The target is a DUF2249 domain-containing protein from Chloroflexota.

Target sequence: MQSVQEIDLRGVPMPGHLKRAISALNEVAEGSEIILTTDQDVVMKYVPSAAAQLRIRVHMSMPAENLWELTLKPTNKEY

Starting nanobody, numbered sequentially along the chain: EVQLVESGGGLVQPGGSLRLSCTTSTSISRFFIFGWYRQAPGKQRELVASILDSGITDYADSMKGRFTISRDNARNTVFLEMNNLTTEDTAVYYCNAFRVSLYDGVRDYWGQGTQVTVSS

A model of the two together, with the target as the first chain:
Amino acid sequence: MQSVQEIDLRGVPMPGHLKRAISALNEVAEGSEIILTTDQDVVMKYVPSAAAQLRIRVHMSMPAENLWELTLKPTNKEY
Amino acid sequence: EVQLVESGGGLVQPGGSLRLSCTTSTSISRFFIFGWYRQAPGKQRELVASILDSGITDYADSMKGRFTISRDNARNTVFLEMNNLTTEDTAVYYCNAFRVSLYDGVRDYWGQGTQVTVSS
Repeated sequence: MQSVQEIDLRGVPMPGHLKRAISALNEVAEGSEIILTTDQDVVMKYVPSAAAQLRIRVHMSMPAENLWELTLKPTNKEY
Repeated sequence: EVQLVESGGGLVQPGGSLRLSCTTSTSISRFFIFGWYRQAPGKQRELVASILDSGITDYADSMKGRFTISRDNARNTVFLEMNNLTTEDTAVYYCNAFRVSLYDGVRDYWGQGTQVTVSS
């Protein structure tokens, strides 16, 4: 069973809010998954771009108005 | 290696102005976020201002209206304009850059700092 970590960014001021969101990509360990919750649309601009540079899969949803959820999944790299 | 070099610090009288510069050894378009931070002796490092690669800025509340962050991509330089300085602004000012790369992952880079002293 993979570990899933949830990170809620609401209430964290900028630029720390965005830095934390992007830094979560460092924490996407092989086999680990992270779910980010944010109320700032800037995260939706920057995290997918940063994840692509790091070859990390991102799934995005908007469970409510002005509320976004990003699921960060490691790549399925074969050893 | 990414290098950040601050300049423009010094001694200034209360009410005075300074402009700090931070020049990078690589294109600043490769960084998502630049920031200026400061640290007075015995205190924790605190945010002064930040600017995204899109130009969106954020300021600590006490700096709003007095300080302005800006960037010049052609010169690989980020600026901090500081006006109406008081003795409470005395600190070492650090440039910070935040980047993503395949080899290094997500990292902060810091300059060595430039001293700003506001004194009569």

Every structure and binding effect described here is computed, not measured.

## Round 1: binder positions 50 and 100

Q: True or false: mutating Ser50 to Asp and Val100 to Ser strengthens predicted binding.

A: False; predicted binding gets weaker. In CDR3, Val100 rests against the target's Ala50, Gln53 and Leu54, whereas serine offers only a hydrogen bond to Gln53. In CDR2, Asp50 still meets the target's Pro15, but puts a charge beside that nonpolar ring. The binder's Leu52 and Ser54 also lose hold of the target's Tyr46. Either mutation could be responsible, and the starting design remains the incumbent, our best so far.

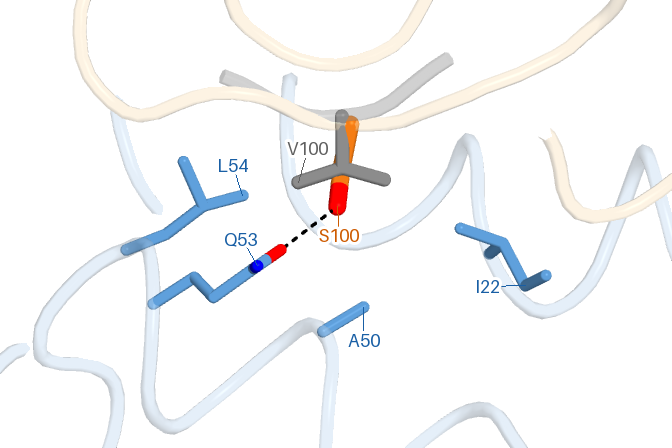
Val100 to Ser near target Ile22, Ala50, Gln53 and Leu54, with the old side chain gray, the new one orange and target residues blue. These views use one predicted model apiece and draw its polar contacts as dashes; only those that persist from model to model count as bonds in the text.

## Round 2: binder positions 98 and 105

Q: Do Phe98 to Pro and Gly105 to Leu improve the modelled fit with the target?

A: No, predicted binding worsens sharply. Phe98 normally lies against the target's Lys19 and Ile22, while Gly105 grazes its Asn26 and Leu54. The mutant cannot be placed reliably, so there are no new contacts to read. Proline removes an aromatic ring and constrains the backbone, which might distort CDR3.

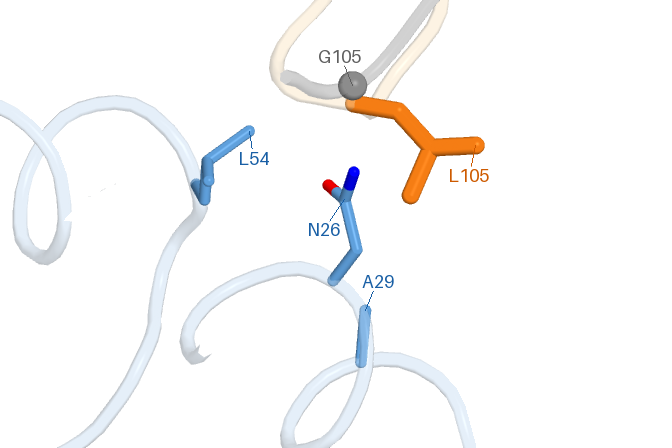
Gly105 to Leu, with target Asn26, Ala29 and Leu54.

## Round 3: binder positions 58 and 105

Q: Do Asp58 to Ser and Gly105 to Ala damage predicted binding?

A: They do; predicted binding suffers. Asp58 sits against the target's Met14, which the shorter serine hardly reaches. Ala105 only brushes the target's Asn26 and Leu54, as glycine does. The binder's Ser54 also loses its hydrogen bonds to the target's Tyr46, so a loosened CDR2 is a plausible cause.

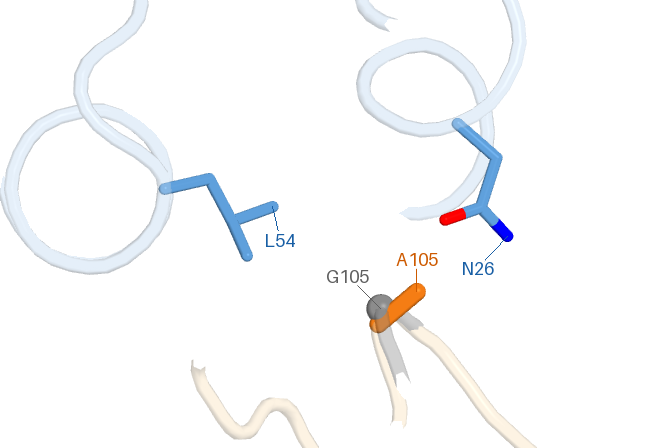
Gly105 to Ala, with target Asn26 and Leu54.

## Round 4: binder positions 58, 98 and 105

Q: Can you tell me whether Asp58 to Trp, Phe98 to Glu and Gly105 to Tyr improve or worsen predicted binding?

A: Neither; the prediction looks neutral. Trp58 covers the target's Pro15 as well as Met14, and Tyr105 settles against its Asn26 and Ala29. Glu98 gives up the target's Ile22 but forms a salt bridge with Lys19. Elsewhere, the binder loses contacts with the target's Leu18, Ser23 and Ala50. Gains and losses may cancel, and the incumbent stays.

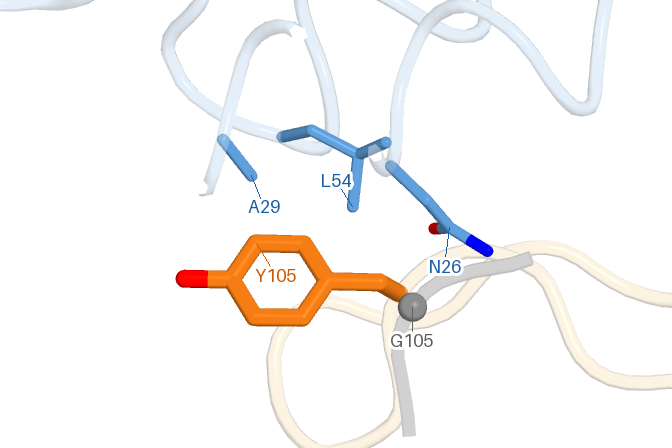
Gly105 to Tyr, with target Asn26, Ala29 and Leu54.

## Round 5: binder positions 53 and 58

Q: What happens to predicted binding when the binder carries Asp53 to Ser and Asp58 to Tyr?

A: It probably improves. Asp53 leans on the target's Tyr46 and hydrogen-bonds to it; serine keeps a hydrogen bond and adds backbone bonding. Tyr58 meets the target's Met14 as aspartate does, but an aromatic ring is a more natural partner for methionine's greasy side chain. Either may help, and both enter the new incumbent.

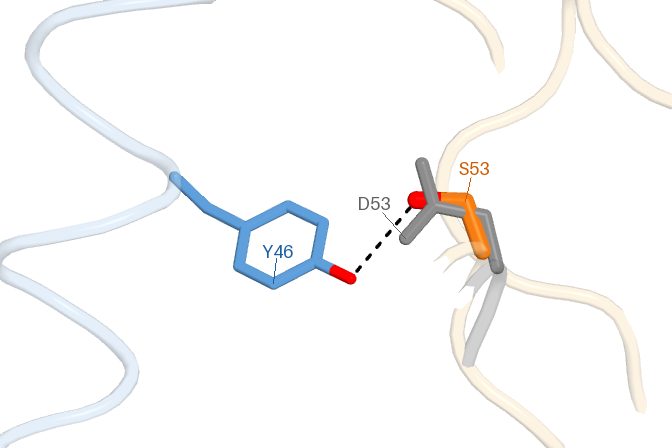
Asp53 to Ser, with target Tyr46.

## Round 6: binder positions 30 and 54

Q: Assume we introduce Arg30 to Ser and Ser54 to Asp. Is binding predicted to drop?

A: No, it is predicted to stay level. Position 30, in CDR1, has no lasting contact with the target either way. Asp54 preserves serine's hydrogen bonds to the target's Tyr46, fits against Tyr46 and Lys45, and forms a salt bridge with that lysine. The added contacts bring no net gain, perhaps because exposed charges already interact well with water. Neither mutation is kept.

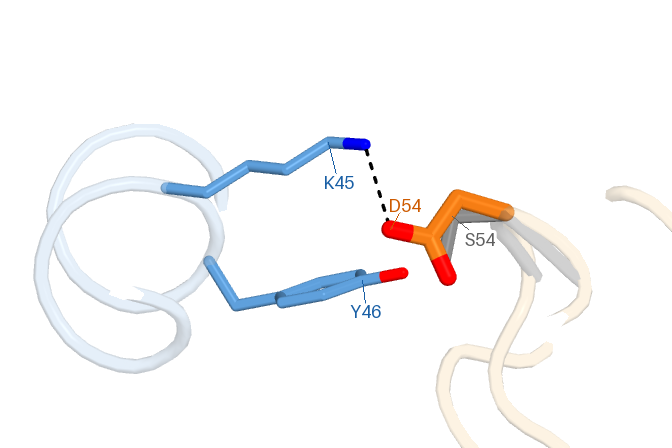
Ser54 to Asp, with target Lys45 and Tyr46.

## Round 7: binder positions 53 and 98

Q: True or false: Ser53 to Arg with Phe98 to Asn strengthens predicted binding.

A: False; predicted binding gets much weaker. Arg53 lies against the target's Tyr46 without serine's hydrogen bonds. Asn98 loses the target's Ile22 and scarcely reaches Lys19, offering neither phenylalanine's surface nor glutamate's charge. The binder's Val100 also slips off the target's Ala50. A new contact between binder Leu102 and target Arg55 apparently cannot compensate.

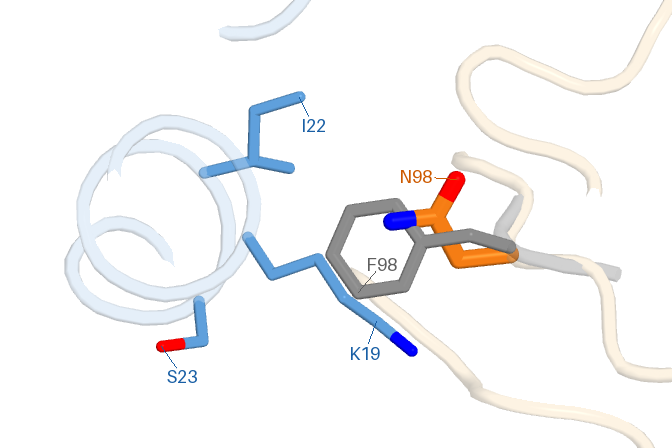
Phe98 to Asn, with target Lys19, Ile22 and Ser23.

## Round 8: binder positions 98 and 101

Q: Do Phe98 to Tyr and Ser101 to Leu make the modelled interface more complementary?

A: No, predicted binding worsens. Tyr98 keeps the target's Lys19 but loses Ile22, and Leu101, like serine, only skims the target's Leu54. The binder gains contacts with the target's Leu25, Gln53 and Arg55, while its Val106 stops nestling against Ser23 and Asn26 and its Phe32 leaves Ala50. This suggests that CDR3 shifts into a less favorable position.

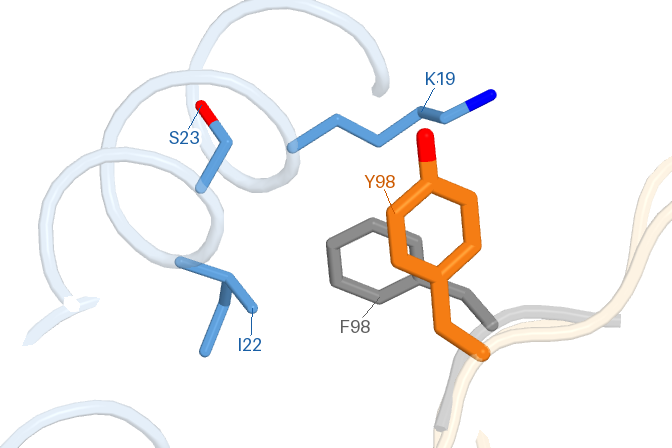
Phe98 to Tyr, with target Lys19, Ile22 and Ser23.

## Round 9: binder positions 52, 96 and 101

Q: Do Leu52 to Tyr, Asn96 to Tyr and Ser101 to Glu damage predicted binding?

A: They do; predicted binding suffers badly. In the incumbent, Leu52 fits against the target's Leu18 and Tyr46, Asn96 hydrogen-bonds to its Lys19, and Ser101 is peripheral. The bulky tyrosines might crowd the interface, but the model finds no trustworthy arrangement, so the cause remains open.

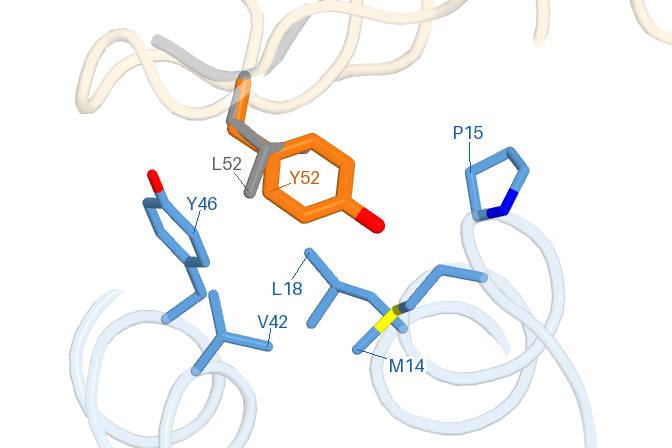
Leu52 to Tyr, with target Met14, Pro15, Leu18, Val42 and Tyr46.

## Round 10: binder positions 33 and 54

Q: Do Ile33 to Leu and Ser54 to Tyr improve or worsen predicted binding?

A: They worsen it. Leu33 stays on the target's Lys19 but trades Leu18 for Pro15. Tyr54 rests on the target's Tyr46 without the hydrogen bonds that serine and aspartate both make, and the binder's Phe32 loses the target's Ala50. The missing bonds are a plausible cost, though the altered shape at 33 may matter too.

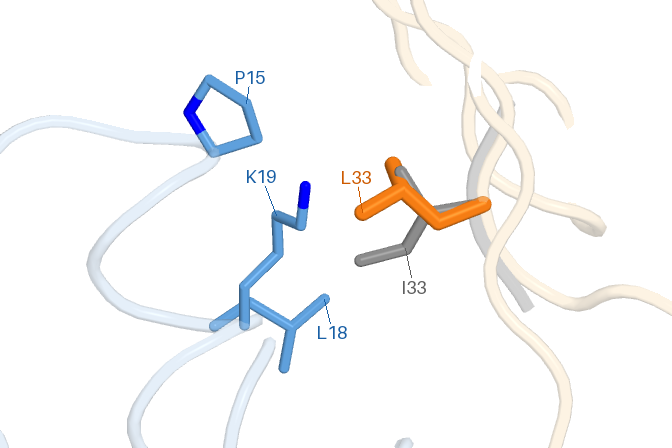
Ile33 to Leu, with target Pro15, Leu18 and Lys19.

## Round 11: binder positions 32, 34 and 54

Q: What happens to predicted binding with Phe32 to Val, Phe34 to Leu and Ser54 to Asp?

A: It probably improves. Val32 keeps the target's Tyr46 but gives up Ile22 and Ala50, and position 34 stays off the interface. Asp54 again adds a salt bridge to the target's Lys45 while retaining the bonds to Tyr46, and the binder's Ile33 gains the target's Pro15. Since Asp54 brought no net gain in round 6, the smaller CDR1 side chains may contribute, perhaps by letting the loop settle differently. All three join the incumbent.

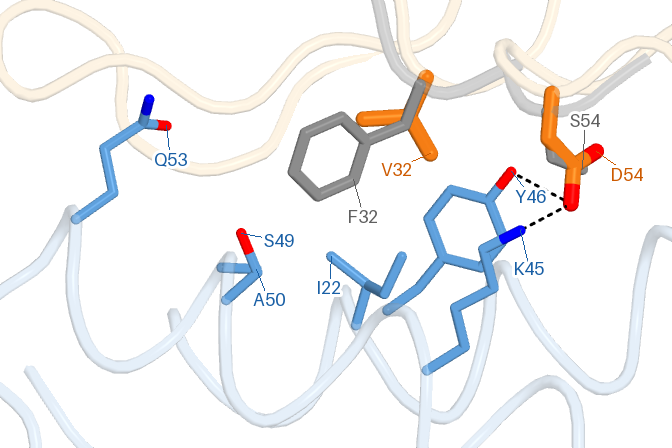
Phe32 to Val and Ser54 to Asp, with target Ile22, Lys45, Tyr46 and Ala50.

## Round 12: binder positions 58 and 108

Q: Assume we introduce Tyr58 to Gly and Asp108 to Gly. Is binding predicted to drop?

A: Yes, it is predicted to drop steeply. The glycines remove both the ring against the target's Met14 and the salt bridge to its Lys19. The binder's Leu52 picks up Met14 and its Val32 reaches the target's Ile22, but its Ile33 loses Pro15. These adjustments seem a poor substitute for the missing side chains.

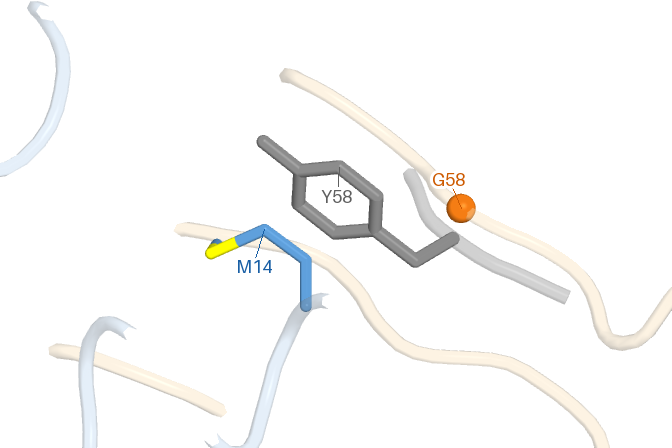
Tyr58 to Gly, with target Met14.

## Round 13: binder positions 54 and 100

Q: True or false: Asp54 to Phe with Val100 to Ile strengthens predicted binding.

A: False; predicted binding gets weaker. Phe54 still touches the target's Lys45 and Tyr46 and keeps backbone bonding, as the binder's Ser53 regains its own, but the salt bridge and side-chain hydrogen bonding disappear. Ile100 holds the target's Ala50 and Leu54 while swapping Gln53 for Ile22. Together with round 10, this suggests that an aromatic ring suits position 54 poorly.

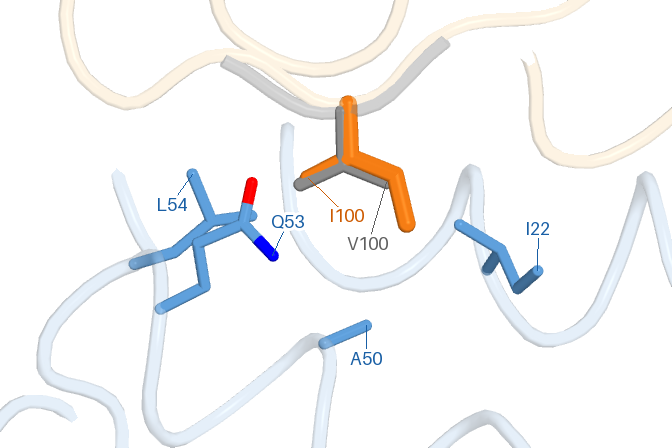
Val100 to Ile, with target Ile22, Ala50, Gln53 and Leu54.

## Round 14: binder positions 50, 52 and 58

Q: Do Ser50 to Gly, Leu52 to Met and Tyr58 to Arg improve the modelled fit?

A: No, predicted binding worsens. Gly50 loses the target's Pro15, and Met52 leaves its Leu18 and Tyr46 for Met14. Arg58 still touches Met14, but with a flexible, charged side chain in place of a ring. CDR2 seems to cover this nonpolar patch less well, though no single mutation can be blamed.

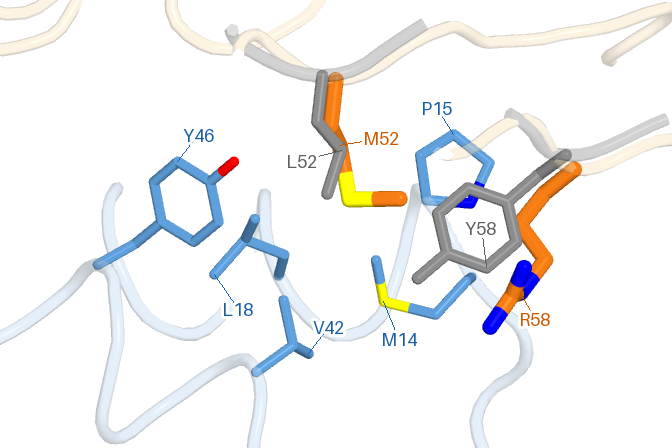
Leu52 to Met and Tyr58 to Arg, with target Met14, Pro15, Leu18 and Tyr46.

## Round 15: binder positions 50 and 108

Q: Do Ser50 to Val and Asp108 to Asn damage predicted binding?

A: They don't; predicted binding is stable. Val50 meets the target's Pro15 as serine does, although the binder's Ile33 loses that proline. Asn108 replaces the salt bridge to the target's Lys19 with a hydrogen bond, so a neutral polar partner may suffice here. The incumbent stays.

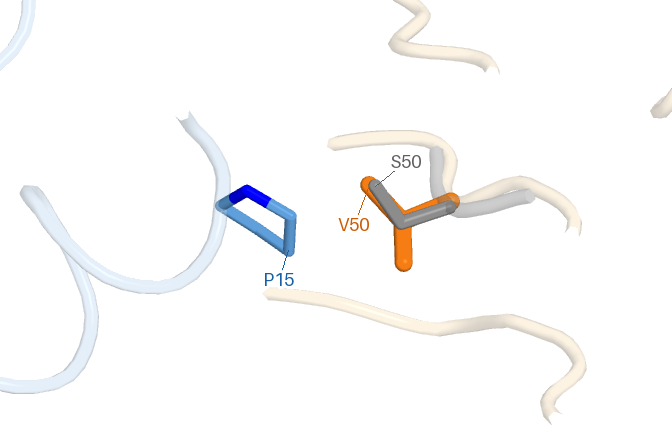
Ser50 to Val, with target Pro15.

## Round 16: binder positions 31 and 57

Q: Can you tell me whether Phe31 to Ile and Thr57 to Ile improve or worsen predicted binding?

A: They improve it. Neither position, in CDR1 and CDR2 respectively, touches the target consistently before or after, so contacts do not explain the gain. An effect on loop shape is possible. Both mutations are carried forward.

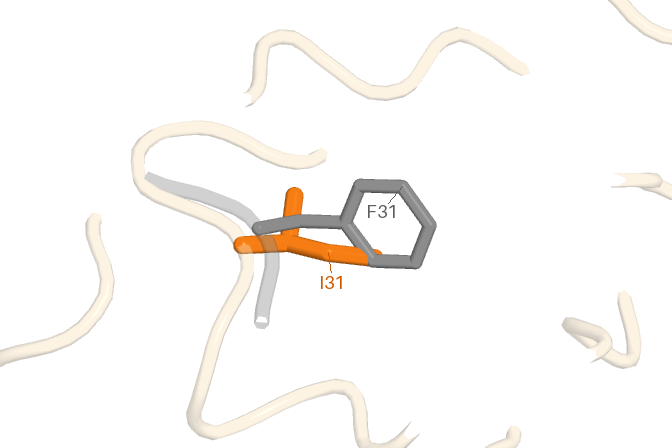
Phe31 to Ile, with no target residue close enough to draw.

## What this target wants

The best design combines the mutations of rounds 5, 11 and 16. Its modelled interface is confident, and its predicted binding is far better than the starting nanobody's.

Final sequence: EVQLVESGGGLVQPGGSLRLSCTTSTSISRIVILGWYRQAPGKQRELVASILSDGIIYYADSMKGRFTISRDNARNTVFLEMNNLTTEDTAVYYCNAFRVSLYDGVRDYWGQGTQVTVSS

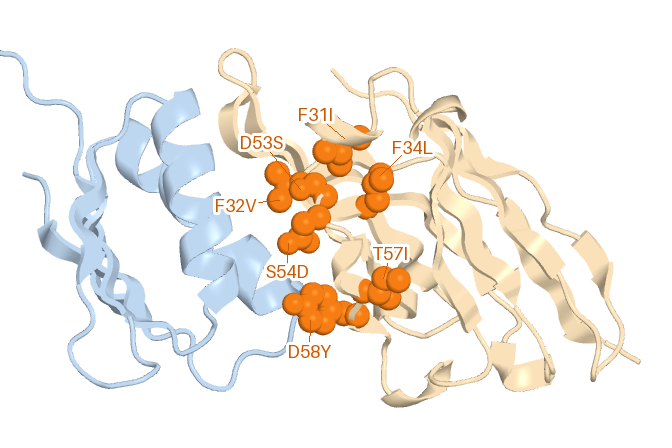
The final complex, with the target pale blue, the binder pale orange and side chains that differ from the start as orange spheres.

Mutations always came in groups, so preferences at single positions are inferences.

Around the target's Met14, Pro15 and Leu18, the predictions favor nonpolar cover from the binder's Ile33, Leu47 and Leu52, an aromatic ring at 58, and a small uncharged side chain at 50. At the target's Lys45 and Tyr46, they favor compact hydrogen-bonding residues, Ser53 and Asp54, with Val32 alongside.

The target's Lys19 is best served in these models by polar partners, namely the binder's Tyr37, Asn96 and Asp108, with asparagine tolerated at 108. The binder's Phe98, Val100 and Val106 supply hydrophobic contact with the target's Ile22, Ala50 and Leu54. Glutamate, which pairs with Lys19, is the only replacement at 98 to appear in a design that holds level.

The predictions argue against aromatics at binder position 54, arginine at 53, and glycine in place of the contacting side chains at 50, 58 and 108. They also favor leaving Leu52 and Val100 alone, while exploring loop positions that never touch the target.